Q: How does a nanobody grip a mostly helical surface where greasy side chains lie among charged and polar ones? It has to cover the former without stranding the latter away from water. The target is an HPt domain-containing protein from Candidatus Competibacteraceae.

Target sequence: MGTTPALLNTETALAACRGDPVLAYTLIEQYRTHLPAEQAELVKALAATPPDWETIRKQVHRLQSGSAYLGIERIESAARTLEMALLAHPPTALLMGAWQALERAFDEFLAVPGEDWERRLGVVNRPTGGAVP

Starting nanobody: QVQLVESGGGLVQPGGSLRLSCAASGFLSDIVYWGWYRQAPGKQRELVARFINGRRAYYADSVKGRFTISGDNAKNTVYLQMNSLKPEDTAVYYCNAVEVNYGDDFRLDYYWGQGTQVTVSS

Predicted structure:
Amino acid sequence: MGTTPALLNTETALAACRGDPVLAYTLIEQYRTHLPAEQAELVKALAATPPDWETIRKQVHRLQSGSAYLGIERIESAARTLEMALLAHPPTALLMGAWQALERAFDEFLAVPGEDWERRLGVVNRPTGGAVP
Amino acid sequence: QVQLVESGGGLVQPGGSLRLSCAASGFLSDIVYWGWYRQAPGKQRELVARFINGRRAYYADSVKGRFTISGDNAKNTVYLQMNSLKPEDTAVYYCNAVEVNYGDDFRLDYYWGQGTQVTVSS
Repeated sequence: MGTTPALLNTETALAACRGDPVLAYTLIEQYRTHLPAEQAELVKALAATPPDWETIRKQVHRLQSGSAYLGIERIESAARTLEMALLAHPPTALLMGAWQALERAFDEFLAVPGEDWERRLGVVNRPTGGAVP
Repeated sequence: QVQLVESGGGLVQPGGSLRLSCAASGFLSDIVYWGWYRQAPGKQRELVARFINGRRAYYADSVKGRFTISGDNAKNTVYLQMNSLKPEDTAVYYCNAVEVNYGDDFRLDYYWGQGTQVTVSS
């Protein structure tokens, strides 16, 4: 069992899209395009006085759900860790450590150009046999 | 509860044209994907065309240059213009849409129509 979460687990992403690589790429690119706005909202909630922990927890939960669905495993893992920390009310240093891990996961994912995801998912300029229910 | 309804199928001679429509009943706000599929007797369902984010179209090689997918966002409707029809285009044509739900649990909702028959025969 690998211990390092993937930037993108392409098998998970394709399975979520019933084997359709064009749909999978479309969702990954939408996720990638939206992520800076998600990050900005989290930073704003953290900067509030006092920090808006309930908004952070709800948003991190949604991030974890979408990331898990699409196979974005590093963001999923970091988001899950932060959500669990928020629910456990730990020392501030632990919360900040989990926050920094999430920020690193964002940076790693955003550093990969969108066209690299297209290639990794196997998108070609022709029809694919997507799963039919 | 959303349903997709196809229309525009029928009997046509080789070389003729048909325009299929697919309309969603009710409102869909986050459709990421429209697709047209077809299934001929004894064959597996195959993708014919897809329309992504309301602006990019992809086609099966067998229909490229003859079929055009387009959309009308105001009506939640997608179209398939089929020109230069051949007997091998004979099939039941199905519309498909995929909606992204961004609620507490992220999910994809898949919608299918009941199909419309296209018959190309002399």

A: The starting binder lays hydrophobic side chains against target Val22, Leu23, Leu27 and Tyr69, while its Arg50 pairs with target Asp20. Numbering runs sequentially along each chain, without an antibody scheme. All structures and binding effects here, however plausible, are computed rather than measured. Each candidate is compared with the reference, the best design so far.

Q: What does R56I+Y110L do?

A: The predicted effect is strongly negative. In the reference, binder Tyr110 in CDR3 rests on target Arg18 and Leu23, while Arg56 in CDR2 only grazes target Tyr25. The candidate has no reliable pose. Losing the broad ring is a plausible cause, but the two changes cannot be separated.

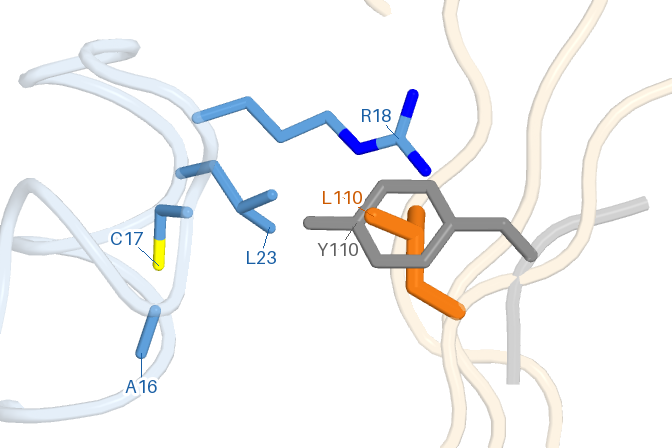
Y110L near target Ala16, Cys17, Arg18 and Leu23, with the old side chain gray, the new one orange and target residues blue. In every panel, a dashed line is a polar contact in that particular model; the discussion ignores those that don't recur across predictions.

Q: And Y33F, in CDR1?

A: It is predicted to be neutral, so the reference stays. Binder Tyr33 hydrogen-bonds to target Asp20 and touches Leu23. Phenylalanine lacks the hydroxyl and, in a shifted pose, lies against target Val22, Leu23 and Thr26, while binder Arg50 leaves Val22. The new packing may offset what is lost.

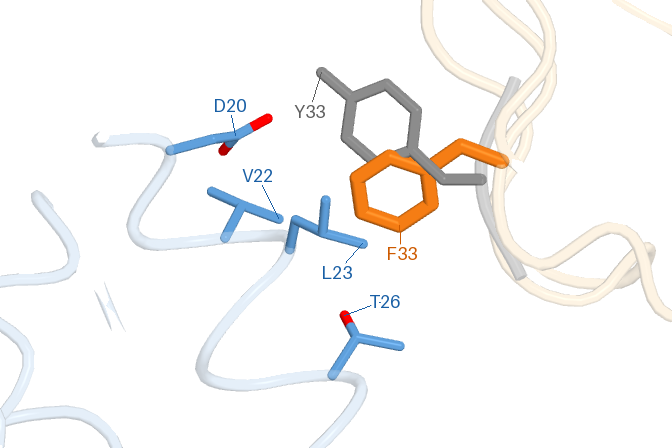
Y33F with target Asp20, Val22, Leu23 and Thr26.

Q: How does V98E fare?

A: It is expected to hurt badly. Binder Val98, in CDR3, sits against target Leu23, and with glutamate no convincing pose emerges. A carboxylate beside a leucine would probably give up water without gaining a partner.

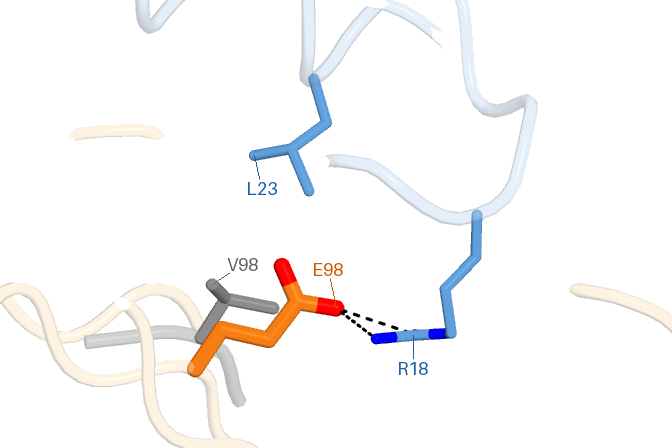
V98E with target Arg18 and Leu23.

Q: What about I31N, in CDR1?

A: This candidate is predicted to bind better and becomes the reference. Neither isoleucine nor asparagine touches the target steadily, so the benefit seems indirect. The pose shifts: binder Tyr33 gives up its bond to target Asp20 and settles on Thr26 and Leu27, binder Val32 leaves Leu27, and framework Tyr37 takes over the hydrogen bond to Asp20.

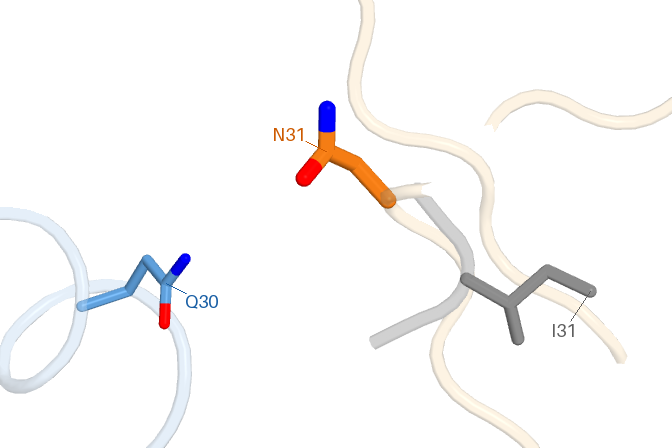
I31N with target Gln30.

Q: Does V98I make a difference?

A: Yes, it is predicted to be very harmful. Isoleucine still meets target Leu23, and binder Tyr33 gains a hydrogen bond to target Gln30. However, binder Arg50 comes off target Val22 and Leu23, and binder Tyr110 loses its bond to the backbone of target Ala16. Even one extra carbon may crowd this spot and displace its neighbours.

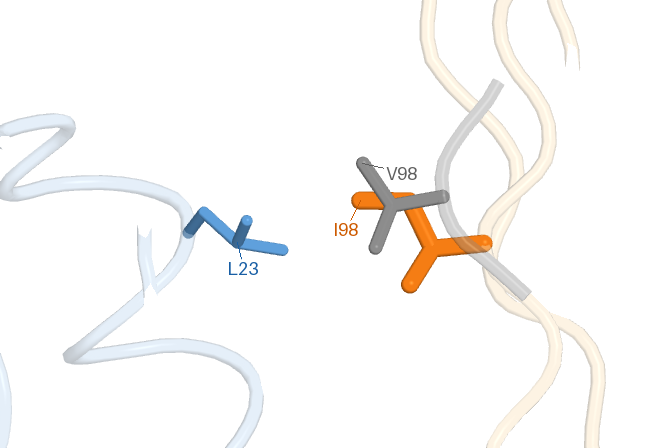
V98I with target Leu23.

Q: What happens with F106S, in CDR3?

A: The predicted effect is neutral, and the change is not kept. Binder Phe106 covers target Ser65, Gly66, Tyr69 and Leu70, and its backbone bonds to Ser65. Serine retains only the Tyr69 contact. The pose moves, breaking the salt bridge from binder Arg50 to target Asp20, among other contacts. Binder Tyr33, Ile52 and Tyr58 now reach target Gln30, Glu29 and Val123 respectively, which may compensate.

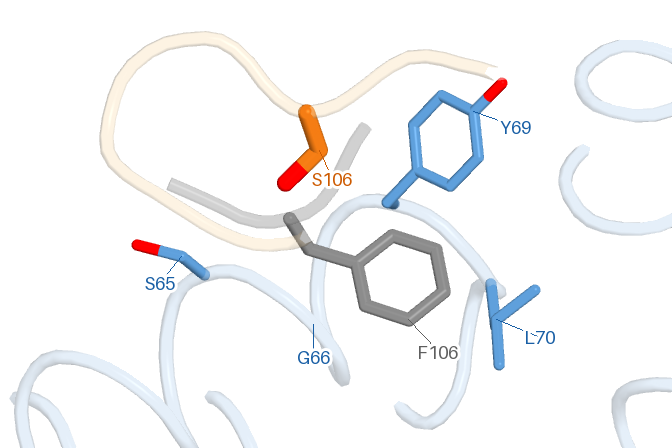
F106S with target Ser65, Gly66, Tyr69 and Leu70.

Q: And D30N+N31I?

A: The pair is predicted to be deleterious. Neither CDR1 position holds the target steadily, before or after. Yet the pose shifts, binder Tyr33 leaves target Thr26 and Leu27, and binder Tyr37 lets go of target Asp20. Those contacts arrived with Asn31, which points to the reversion, though D30N may contribute.

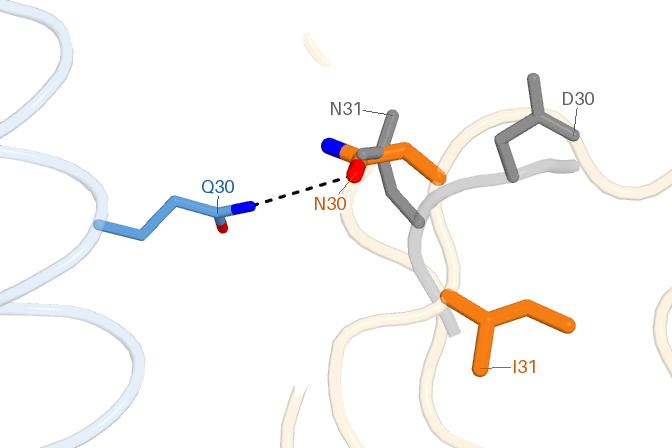
D30N+N31I with target Gln30.

Q: What does I52K do in CDR2?

A: The candidate is predicted to bind worse. Binder Ile52 nestles against target Val22 and Tyr25, whereas lysine merely brushes Gln30. In the altered pose, binder Tyr33 and Tyr102 hydrogen-bond to target Gln30, while binder Tyr110 loses its bond to the backbone of target Cys17. A charged side chain seems a poor cover for this nonpolar patch.

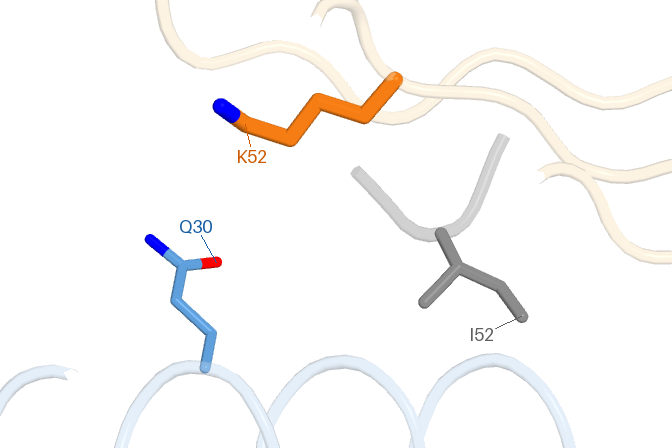
I52K with target Gln30, the old binder laid onto the new pose.

Q: How about R56Y+Y102K?

A: It is predicted to be harmless but no help, so the reference stands. Binder Arg56 forms a salt bridge with target Glu118 in the reference, and tyrosine finds no steady partner. Binder position 102, in CDR3, skims target Gln30 either way. Binder Tyr33 gains a bond to Gln30 as a few other contacts lapse. The salt bridge appears dispensable in this combination.

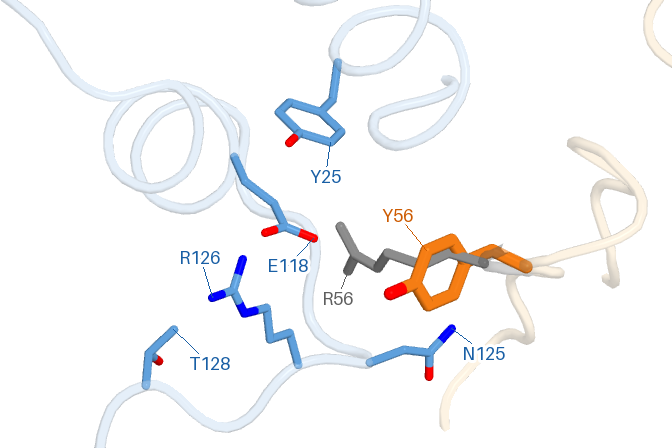
R56Y with target Tyr25, Glu118, Asn125, Arg126 and Thr128.

Q: And V98F+G103W, both in CDR3?

A: The predicted effect is severely negative. Binder Val98 touches target Leu23 and binder Gly103 just reaches target Arg62, but with two large rings no dependable pose remains. Crowding at 98 would agree with the isoleucine result, although replacing a flexible glycine could also disturb the loop.

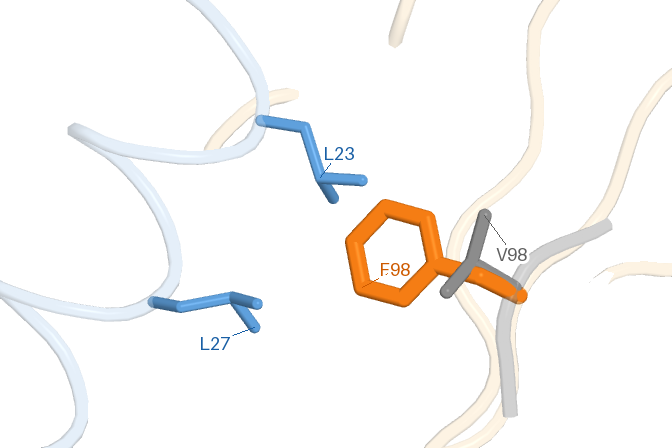
V98F with target Leu23 and Leu27, the variant laid onto the earlier design's pose.

Q: What comes of Y33F+Y110F?

A: It is predicted to be beneficial, and both changes enter the reference. The binder's ring at 33 moves from target Leu23, Thr26 and Leu27 to Thr26, Leu27 and Gln30. The ring at 110 loses its hydrogen bonds to the backbone of target Ala16 and Cys17 but still lies on Cys17, Arg18 and Leu23. Binder Asn31 now bonds to target Gln30. The rings seem to matter more than their hydroxyls. Y33F alone is neutral in the starting design, but that different setting cannot assign the credit here.

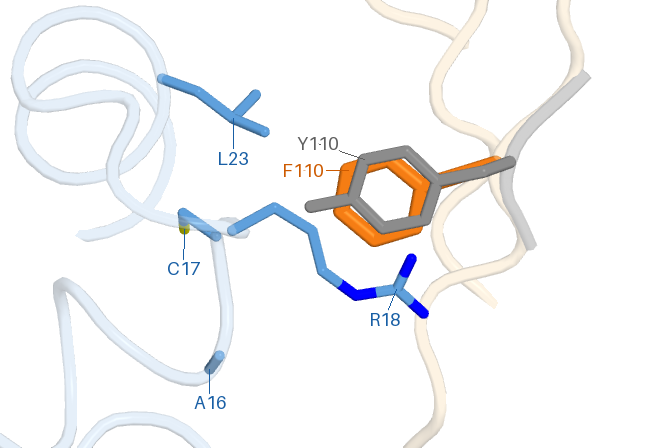
Y110F with target Ala16, Cys17, Arg18 and Leu23.

Q: What about G54P+Y102T?

A: This pair is expected to help, and it is carried forward as the reference. Binder Gly54 has a glancing contact with target Val132, and proline has no steady one. Binder Tyr102 hydrogen-bonds to target Gln30 in the preceding reference, while threonine only brushes Arg62. These contacts do not explain the gain. Proline might stiffen CDR2, but neither change is isolated.

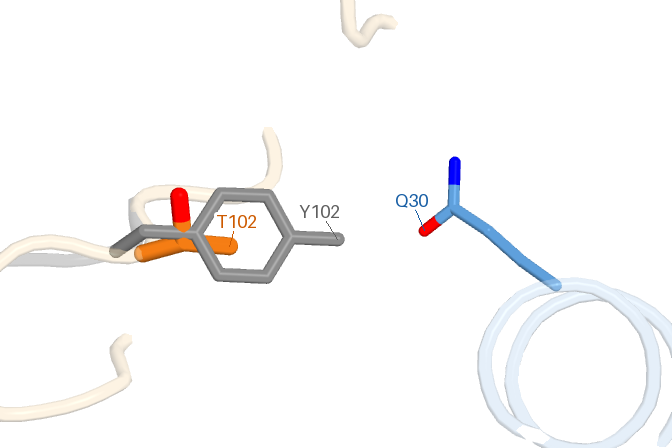
Y102T with target Gln30.

Q: How does P54M+F110L compare?

A: It is predicted to bind worse. Methionine at binder position 54 stays clear of the target, as proline does. Binder Phe110 spans target Cys17, Arg18 and Leu23, but leucine reaches only Arg18, and binder Ile52 slips off target Val22. Reduced coverage is a likely cause, possibly alongside a looser CDR2.

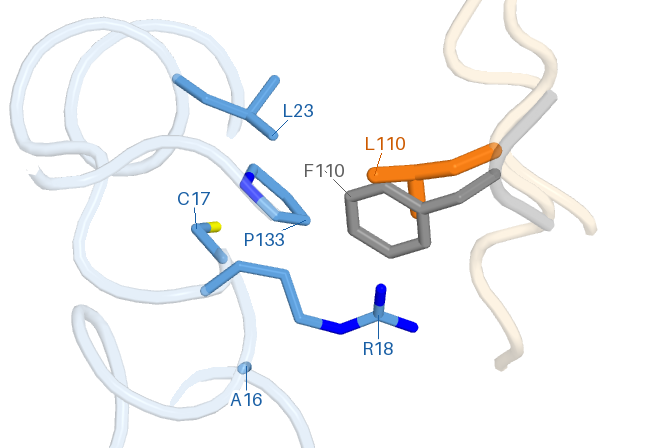
F110L with target Ala16, Cys17, Arg18, Leu23 and Pro133.

Q: And P54A+R56M?

A: It is expected to hurt a great deal. Unlike binder Pro54, alanine grazes target Gly130 and Val132. At 56, the salt bridge to target Glu118 gives way to methionine resting on Pro127. Binder Ile52 slides from target Val22 and Tyr25 to Thr26, and binder Arg50 leaves target Leu23. Since R56Y+Y102K loses the same bridge without predicted harm, the rearranged CDR2 packing may matter more.

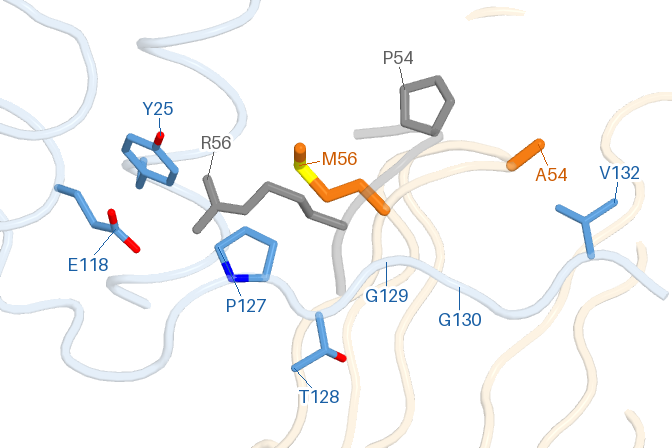
P54A+R56M with target Tyr25, Glu118, Pro127, Thr128, Gly129, Gly130 and Val132.

Q: What is the result of I52D+D104H?

A: The pair is predicted to be highly deleterious. Aspartate at binder position 52 abandons target Val22 and Tyr25 and hydrogen-bonds to Thr26. In CDR3, the backbone bond from binder Asp104 to target His61 is replaced by histidine leaning on His61. Binder Tyr58 also gains a bond to target Arg126. As with lysine, a charge at 52 uncovers the nonpolar patch, though D104H may share the blame.

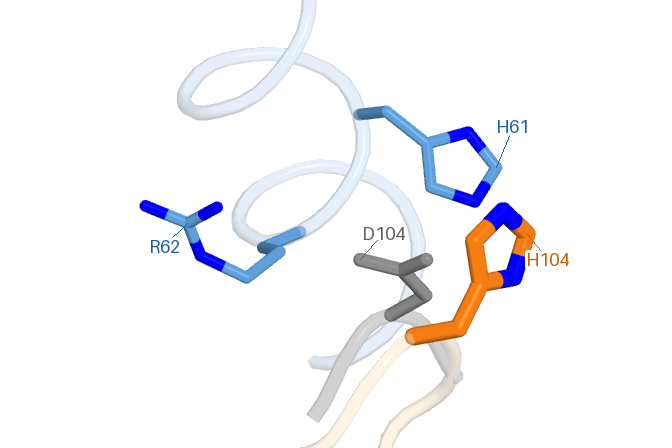
D104H with target His61 and Arg62.

Q: What does F51W+Y58F do in CDR2?

A: Its predicted effect is strongly negative. Binder Phe51 hardly reaches target Thr26, and tryptophan makes no lasting contact. Either ring at 58 rests on target Val22. Target Tyr25 loses binder Ile52 and gains binder Arg56. So modest a reshuffle does not explain the size of the effect, though the bulkier tryptophan might distort the loop.

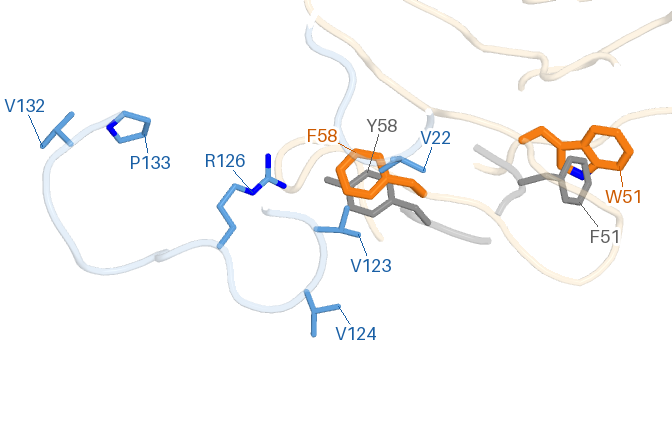
F51W+Y58F with target Val22, Val123, Val124, Arg126, Val132 and Pro133.

Q: And N31S+F110Q?

A: This candidate is predicted to bind far worse. Serine loses the hydrogen bond from binder Asn31 to target Gln30. Glutamine barely reaches target Leu23, where binder Phe110 covers Cys17, Arg18 and Leu23. The pose shifts, and binder Arg50, Ile52 and Phe106 part from target Asp20, Val22 and Leu70 respectively. Either change could start this wider loosening.

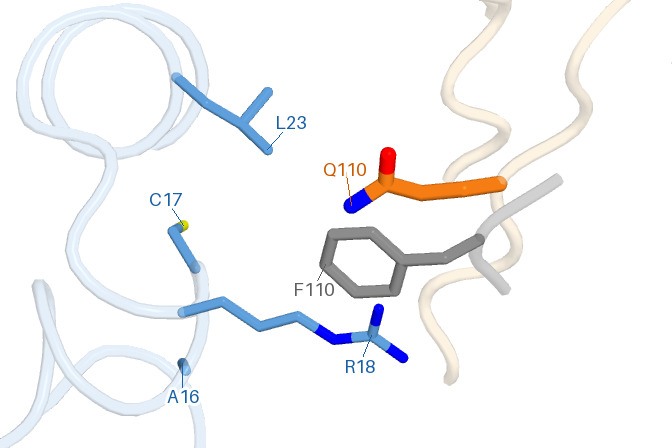
F110Q with target Ala16, Cys17, Arg18 and Leu23.

Q: Which design is best overall?

A: The one carrying I31N+Y33F+G54P+Y102T+Y110F. It is predicted to bind far better than the start, with a confidently modelled interface.

Final nanobody: QVQLVESGGGLVQPGGSLRLSCAASGFLSDNVFWGWYRQAPGKQRELVARFINPRRAYYADSVKGRFTISGDNAKNTVYLQMNSLKPEDTAVYYCNAVEVNTGDDFRLDFYWGQGTQVTVSS

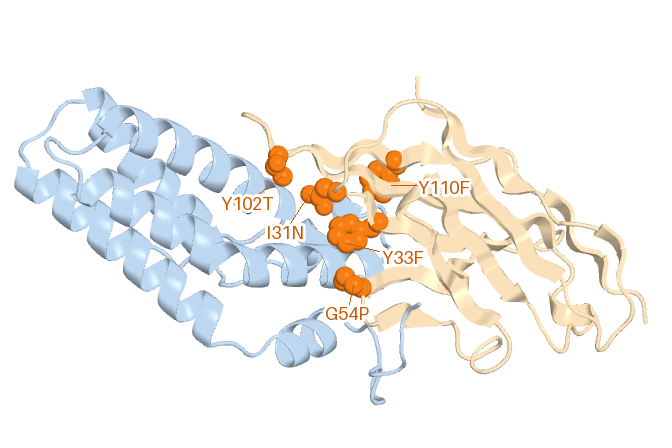
The final complex, with the target pale blue, the binder pale orange and side chains that differ from the start as orange spheres.

Q: What does this target want from a binder?

A: The predictions favor close-fitting nonpolar cover for the helix bearing target Val22, Leu23 and Leu27. On the binder, that means compact valine at 98, hydrophobic isoleucine at 52, and aromatic rings at 33 and 110, which need no hydroxyl. Binder Phe106 and Leu108 extend the cover to target Tyr69, although serine is tolerated at 106.

Polar partners complete the modelled interface: binder Tyr37 and Arg50 meet target Asp20, binder Arg56 meets target Glu118, and the CDR3 backbone bonds to target His61, Ser65 and Tyr69. Asparagine is favored at binder position 31, where it can reach target Gln30. Binder Pro54 and Thr102 are favored as a pair, for reasons the contacts leave open.

The predictions argue against charge or extra bulk at binder position 98 and against charge at 52. Replacing the ring at 110 with leucine or glutamine also looks unwise, though that evidence comes only from paired changes. New hydrogen bonds appear to be a poor trade when they cost the packing around target Val22 and Leu23.